A tyrosine lies midway along a largely helical site on the target, a flagellar basal body rod protein from a Rhodospirillaceae bacterium. Both helices of an 89-residue minibinder meet it, packing against its ring and hydrogen bonding to it. All structures and binding effects here are computed, not measured.

Target: MSIGNAMATAVSGLNNAALTYRTAAHNVVNVRTEGFKALEVRTETHVAGAATVVRRHVVETERPADYAREAITMIQARISYSANAQVITSLGKLSGALFDIKS

Starting binder: NEEIIDEFFDIAKESLKMVEIMEDQLEDEIEEAEEEEEDEDEEEVEEKIQNIYEKYASRIIKLFGKTEKLAKLLLKELEEEEEEEEEEE

This is the structural model for those sequences.
């Protein structure tokens, strides 16, 4: 996996984690809304030739929102977001080292 | 208790709004960097984009941290209630 591909993968992970977090927060603020069904983030991966395409979409489930489930989801999303951000920082350090070597 | 739930509700509402704003700003900065850099070196574009993601990631992680303390307290309290019910069986 090249540095460019690793960066794109980490960015995709950031975007997915942020969407998951926002979706869970949305569910929390609607726990008391009558008839509200919890939303969930689903991820689909497609291979188009040599490229991998990841699509994220929000779907309405059949279950009501639940504070405990959403709290767990928000914590997991934060962990995933932080992990992907750390990868991005590490890739920046690696990219800078490669520039120095080439020079 | 209900105070923790109310606080969790309030901070979830705030963080939802703020994360959306920051993600919109992030997307705008990425788009601007890509448009301005059609003629620039690929490595310069990648460096600018990486710096933008690092900037916003740091801010968003801080927002997530605001709710995490309350989320953990809420989960701990719910787990204690579950254990008490199981012991009563």
């Amino acid at each position: 996996m090249s540095i460019g591909n690793a960066m794109a993968t980490a960015v995709s992970g950031l975007n997915n984690a942020a969407l998951t977090y926002r979706t869970a927060a949305h569910n929390v603020v609607n726990v008391r809304t009558e008839g509200f069904k919890a939303l969930e983030v689903r991820t689909e991966t497609h291979v188009a030739g040599a490229a991998t395409v990841v699509r994220r979409h929000v779907v309405e489930t059949e279950r009501p929102a639940d504070y405990a489930r959403e709290a767990i989801t928000m914590i997991q999303a934060r962990i995933s977001y932080s992990a992907n951000a750390q990868v991005i920082t590490s890739l920046g350090k690696l990219s800078g080292a490669l520039f120095d070597i080439k020079s | 208790n209900e105070e923790i739930i109310d606080e969790f509700f309030d901070i979830a509402k705030e963080s939802l709004k703020m994360v959306e704003i920051m993600e919109d700003q992030l997307e705008d900065e990425i788009e601007e960097a890509e448009e301005e850099e059609e003629d620039e070196d690929e490595e310069e574009v990648e460096e600018k984009i990486q710096n933008i993601y690092e900037k916003y990631a740091s801010r968003i992680i801080k927002l997530f941290g605001k709710t995490e303390k309350l989320a953990k307290l809420l989960l701990k309290e719910l787990e204690e209630e579950e254990e008490e019910e199981e012991e009563e069986e």

That tyrosine is target Y21. Each variant mutates the reference, the best binder so far, which at first is the starting design.

E46M changes a helix 2 glutamate with no steady target contact. The variant is predicted to engage the target more strongly than the starting design and becomes the reference. Methionine packs on target M7, probably supplying nonpolar contact that a charged side chain could not.

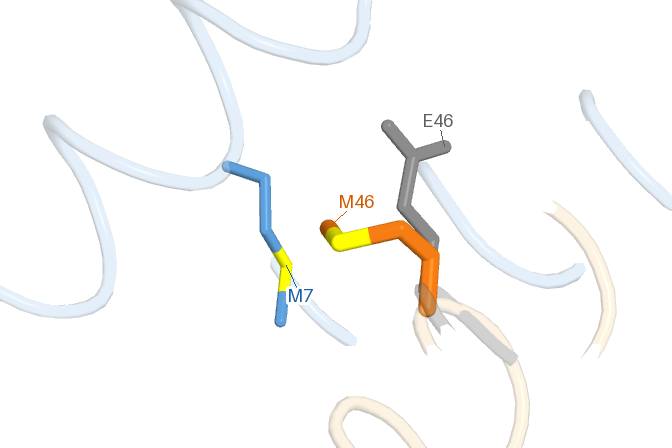
E46M beside target M7, with the old side chain gray, the new one orange and the target's residues blue. Here and below, any dashes link polar atoms that lie close in one sampled model; the text follows the consensus of the predictions, so the two can differ.

Q50E and L74F alter helix 2 residues that rest on target M7 and Y67, respectively. The pair probably leaves the binder holding less tightly in the model, and is dropped. Both contacts persist and F74 adds target A68, but binder L78 loses A68. A charge beside nonpolar M7 or crowding by the ring could be responsible.

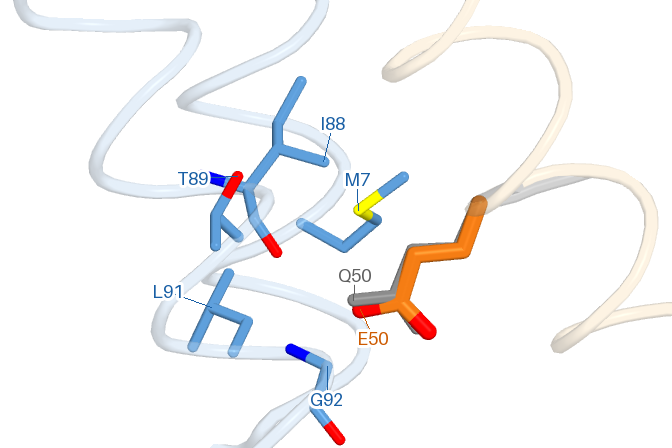
Q50E with target M7, I88, L91 and G92.

D6N replaces a helix 1 aspartate salt-bridged to target R32, while Q50L replaces the glutamine on target M7. Together they raise predicted affinity, and both are kept. N6 only grazes R32, but L50 packs on target M7, I88 and L91. Binder M46 gains target I3 and binder I49 gains M7, while binder E23 stops packing on target R22. A fuller hydrophobic cluster is a plausible cause, though neither mutation is tested alone.

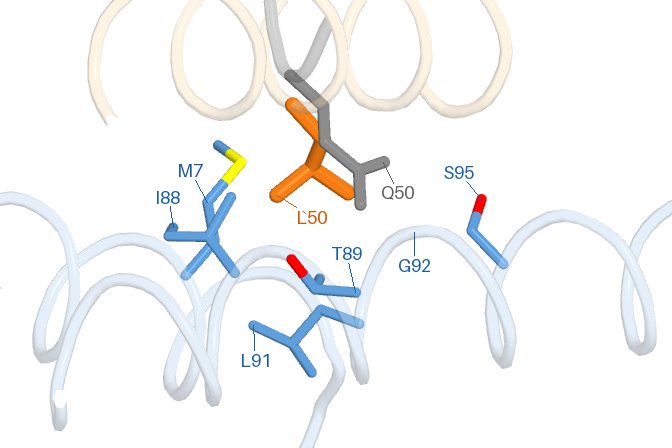
Q50L with target M7, I88, L91 and G92.

F64M exchanges the helix 2 ring lying against target Y21, R78 and Y81. The variant is a better predicted binder and becomes the reference. Methionine has the same partners, so the contacts do not explain the gain; a flexible chain may simply fit between them more easily.

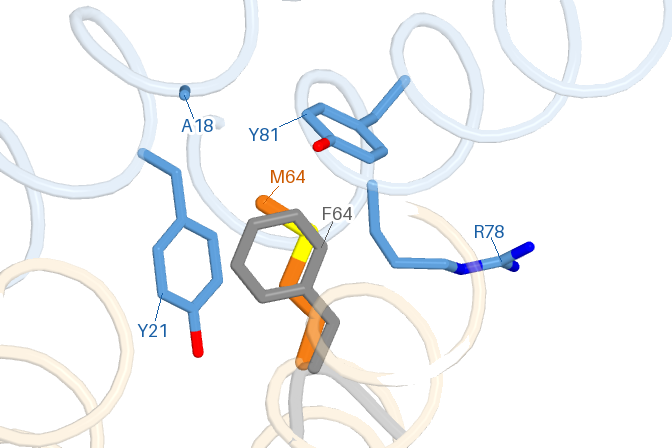
F64M among target A18, Y21, R78 and Y81.

E47Q and G65K, both in helix 2, change a glutamate that skims target S95, G96 and F99 and a glycine with no steady contact. This variant is predicted to engage more strongly, and both mutations are carried forward. Q47 hydrogen bonds to target S95 and the backbone of G92 and G96, plausibly because an amide can donate where a carboxylate cannot. K65 packs on target R78 despite their like charges, and may also steady the helix. The credit cannot be divided.

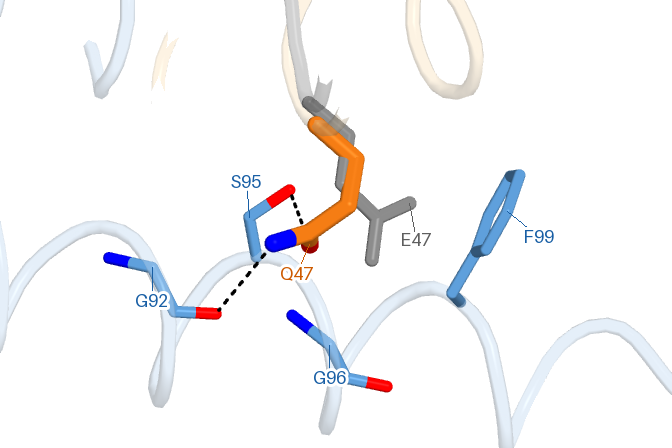
E47Q with target G92, S95, G96 and F99.

I5Q changes a helix 1 isoleucine packed on target Y67. In the model, binding is about as tight as before, so the reference stays. Glutamine still lies on Y67, although binder E2 loses its salt bridge to target R32. This position apparently tolerates a polar side chain.

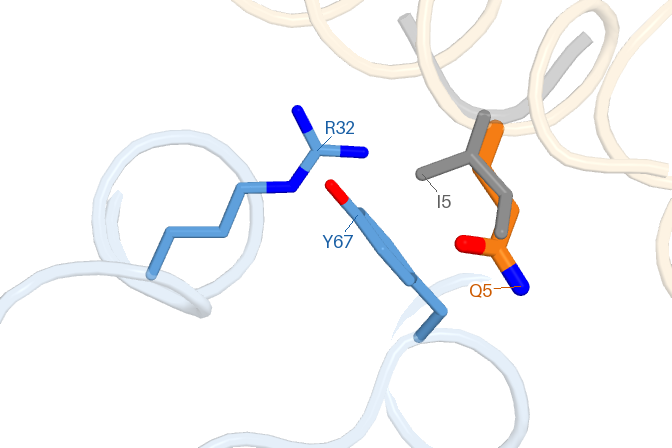
I5Q near target R32 and Y67.

F8L alters the helix 1 ring set among target V28, Y67, A71 and M74, and A57E alters a helix 2 alanine against target Y81. Predicted affinity falls sharply, and the pair is discarded. The model cannot place this binder reliably, so there are no new contacts to interpret. Losing the ring or forcing a charge against Y81 could each do harm.

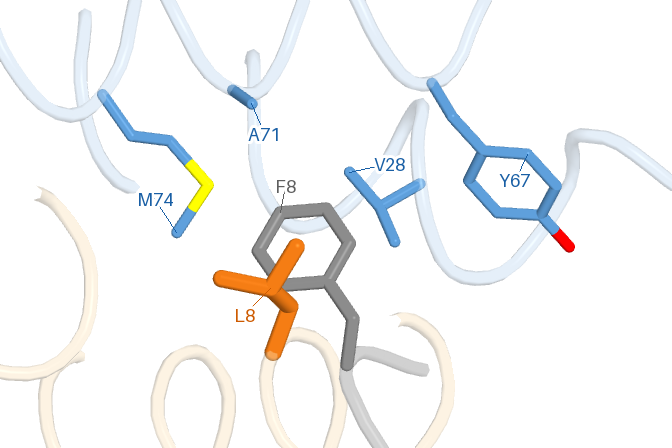
F8L laid onto the earlier design's pose, with target V28, Y67, A71 and M74.

K72L replaces a helix 2 lysine that just brushes target I75. The variant is about as good a predicted binder as the reference, which stands. Leucine does pack on I75, but the contact is perhaps too peripheral to matter.

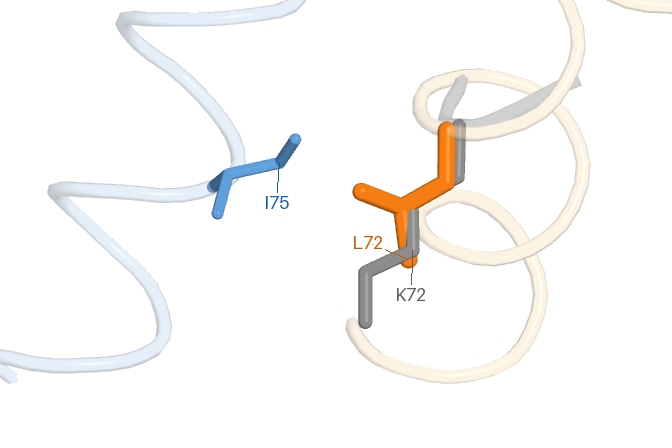
K72L beside target I75.

E20Q neutralizes a helix 1 glutamate lying against target R22. The variant is expected to engage about as strongly as the reference and is not adopted. Glutamine keeps the packing and hydrogen bonds to R22, which suggests that a neutral polar group serves equally well here.

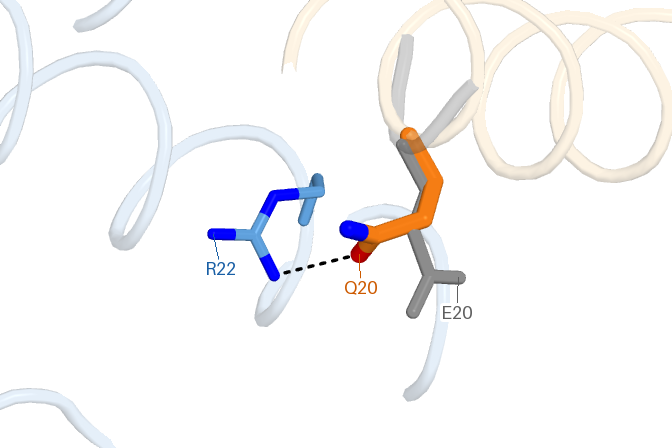
E20Q beside target R22.

I5Q returns, now with L78M in helix 2; the original residues touch target Y67 and A68, respectively. Modelled binding remains about as tight, and neither is kept. Both contacts survive, and binder E2 again loses its bridge to target R32. This end of the interface seems to accept some variety.

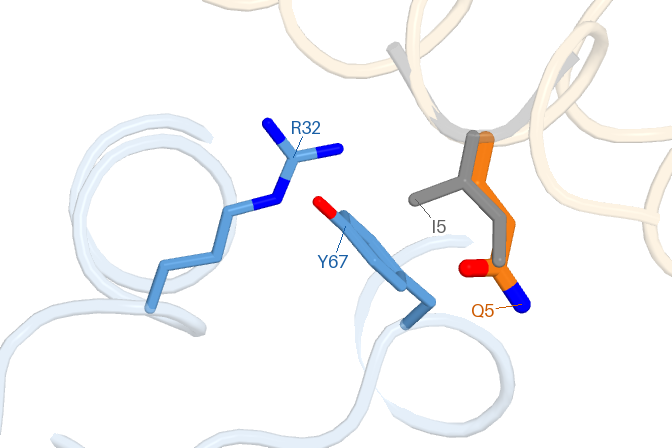
I5Q with target R32 and Y67.

E23P replaces a helix 1 glutamate that packs on target R22 and forms a salt bridge with it. The mutation greatly lowers predicted affinity and is rejected. Proline makes no steady contact, and distant binder N6 loses the hydrogen bond it makes to target R32 in the reference. Lacking a backbone NH, proline probably disturbs the helix, so the salt bridge need not be the whole explanation.

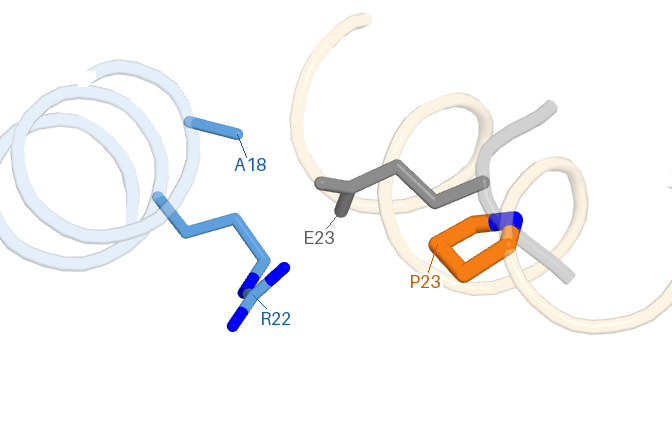
E23P near target A18 and R22.

I5L swaps the isoleucine on target Y67 for its isomer. The variant is computed to be about as good a binder, leaving the reference in place. Leucine packs on Y67 just as isoleucine and glutamine do, so exact shape seems unimportant.

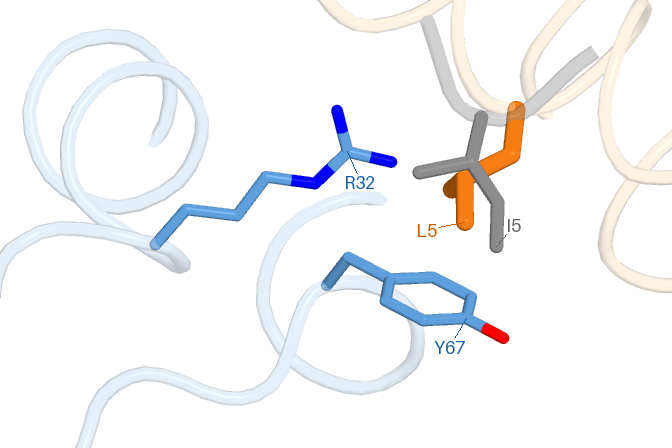
I5L near target R32 and Y67.

F8L is now paired with M46Q, changing the ring among target V28, Y67, A71 and M74 and the methionine on target I3 and M7. The variant is predicted to engage less strongly and is set aside. L8 makes only glancing contact with V28 and M74, while Q46 keeps M7 but loses I3. Thinner nonpolar packing at either position could account for this.

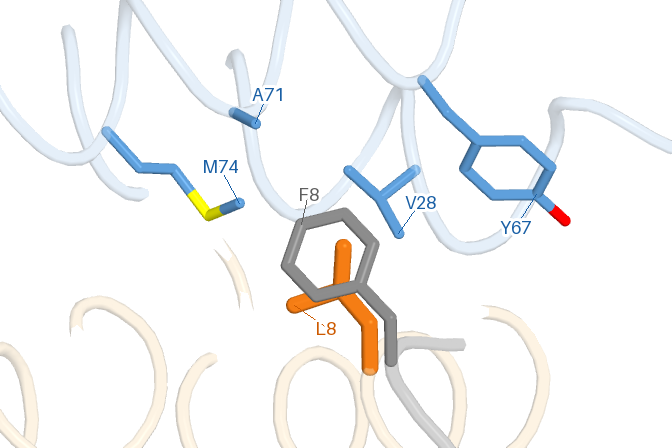
F8L with target V28, Y67, A71 and M74.

L16Q changes a helix 1 leucine spanning target R22, A25 and H26, and I60W a helix 2 isoleucine on target Y81. The pair probably loosens binding, according to the model, and is not kept. Q16 touches target A25 and V29 instead, while W60 spreads over target A18, Y21, R22 and Y81. The polar amide may suit its surface poorly, or the bulky indole may crowd the interface despite its wider reach.

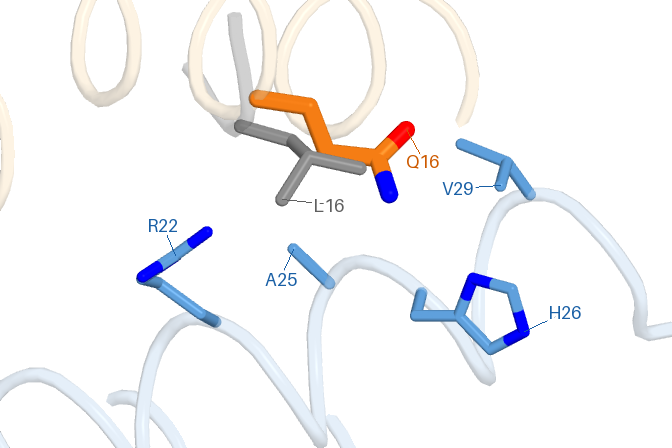
L16Q with target R22, A25, H26 and V29.

F8M alone replaces the ring among target V28, Y67, A71 and M74. It lowers predicted affinity steeply, and the reference stands. Methionine retains V28 and A71 but loses Y67 and M74. Far away, binder E44 and L50 lose target F99 and G92, respectively. Taken with the leucine variants, this suggests that the broad ring fills its hollow and helps seat the whole binder.

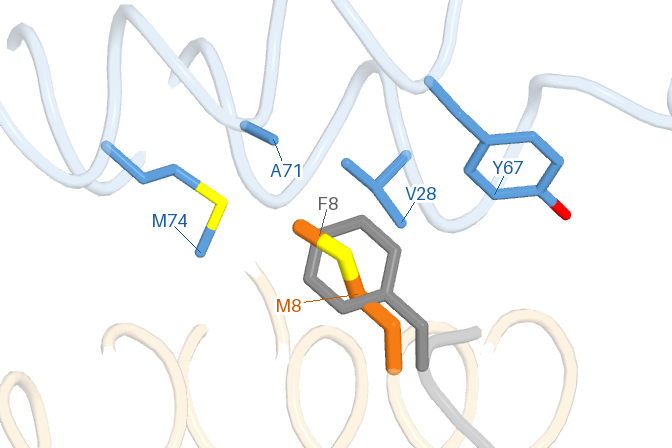
F8M with target V28, Y67, A71 and M74.

L63A trims a helix 2 leucine that hardly reaches target Y21. The variant is about as good a predicted binder and is not carried forward. Alanine is equally marginal, while binder M64 gains contacts with target A18 and Y21, and binder E68 packs on target R78. These neighbours may compensate, or the leucine may contribute little.

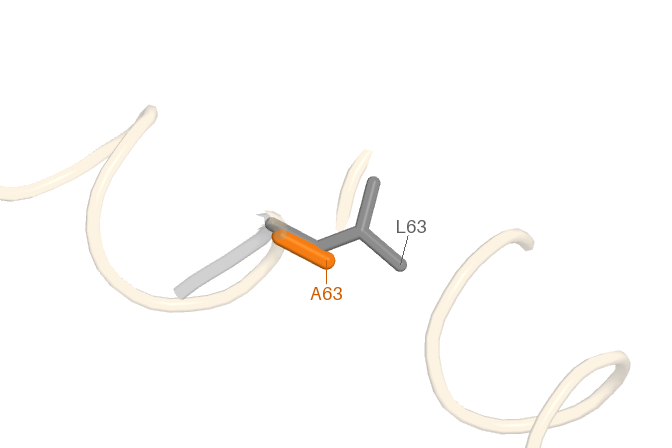
L63A, with no target residue close enough to be drawn.

L16M revisits the leucine on target R22, A25 and H26. The variant is expected to engage about as strongly, so the reference is unchanged. Methionine keeps those partners, though binder E23 stops packing on R22. A similarly sized nonpolar chain appears sufficient.

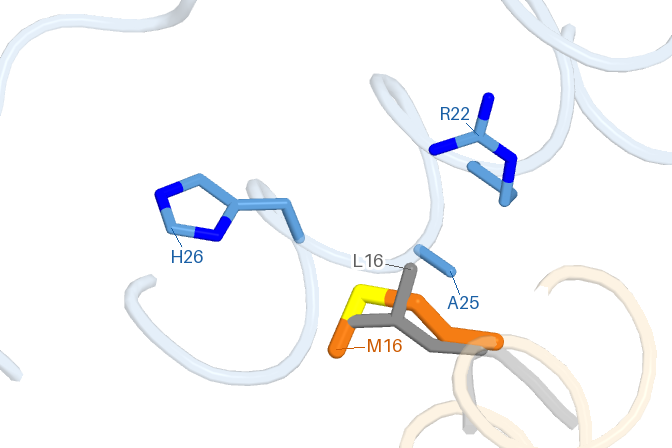
L16M with target R22, A25 and H26.

E54Q changes a helix 2 glutamate that packs on target T89 and hydrogen bonds to it. Modelled binding stays about as tight, and the mutation is not adopted. Glutamine preserves both interactions, presumably because a threonine hydroxyl needs no charged partner.

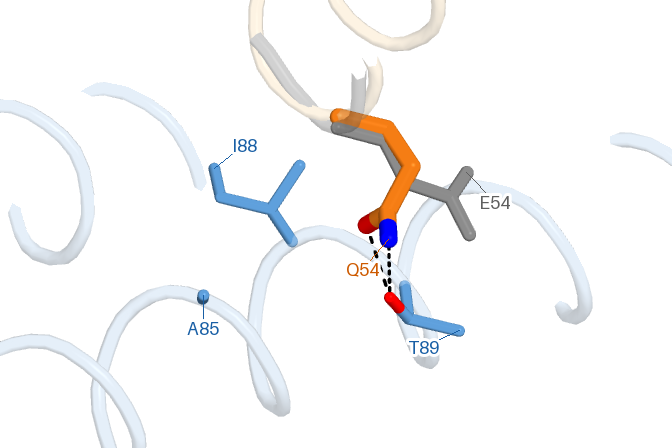
E54Q with target A85, I88 and T89.

E68Y and L75H both fall in helix 2. The glutamate packs on target I75 and forms a salt bridge with target R78, and the leucine covers target A68, A71 and I72. The pair cuts predicted affinity heavily and is discarded. Y68 touches I75 and R78 without the salt bridge, and H75 keeps only I72. Binder E2 also loses its bridge to target R32. Lost charge pairing and a polar ring on a hydrophobic patch are both plausible causes.

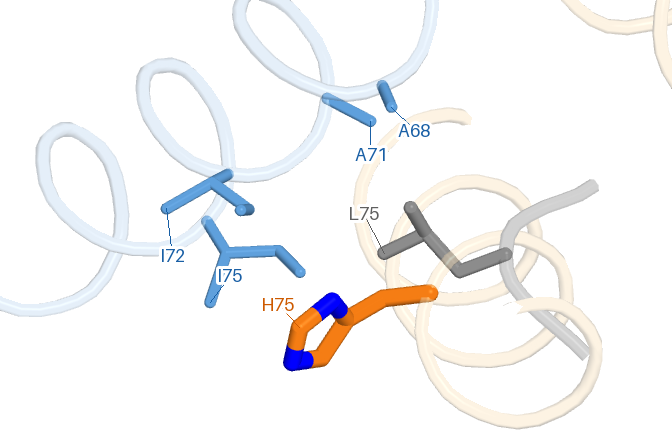
L75H with target A68, A71, I72 and I75.

The best design overall carries D6N, E46M, E47Q, Q50L, F64M and G65K. It has a confidently modelled interface and is predicted to bind far better than the starting design.

Final binder: NEEIINEFFDIAKESLKMVEIMEDQLEDEIEEAEEEEEDEDEEEVMQKILNIYEKYASRIIKLMKKTEKLAKLLLKELEEEEEEEEEEE

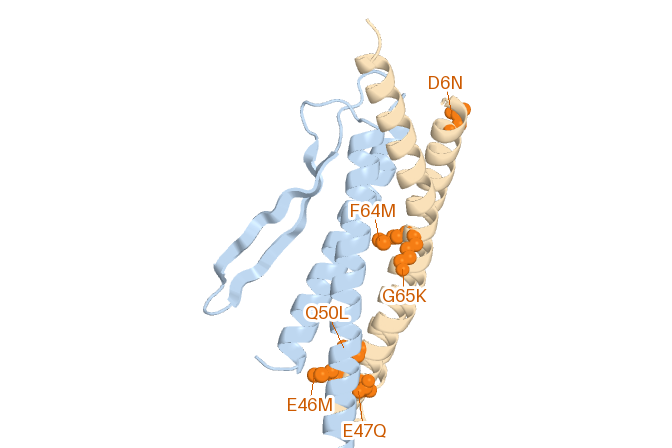
The final complex, with the target pale blue, the binder pale orange and side chains that differ from the start as orange spheres.

For this target, the predictions favor phenylalanine at binder position 8, among target V28, Y67, A71 and M74, and methionine at binder 64, between target Y21, R78 and Y81. They favor methionine at binder 46 and, on evidence from paired mutations, leucine at 50, covering the nonpolar patch around target M7. Paired changes also support an amide at binder 47 by target S95, leucine or methionine at binder 16, a small residue at 57, and glutamate at 68 with leucine at 75. Binder S15 and T67 hydrogen bond to target Y21 but remain untested, while binder positions 5, 20, 54, 63, 72 and 78 tolerate the substitutions tried.

The predictions argue against giving up the ring at binder 8 or putting proline at 23. With less certainty, they disfavor charge at binder 50 or 57, polar replacements at 16, 46 or 75, and bulky rings at 60, 68 or 74.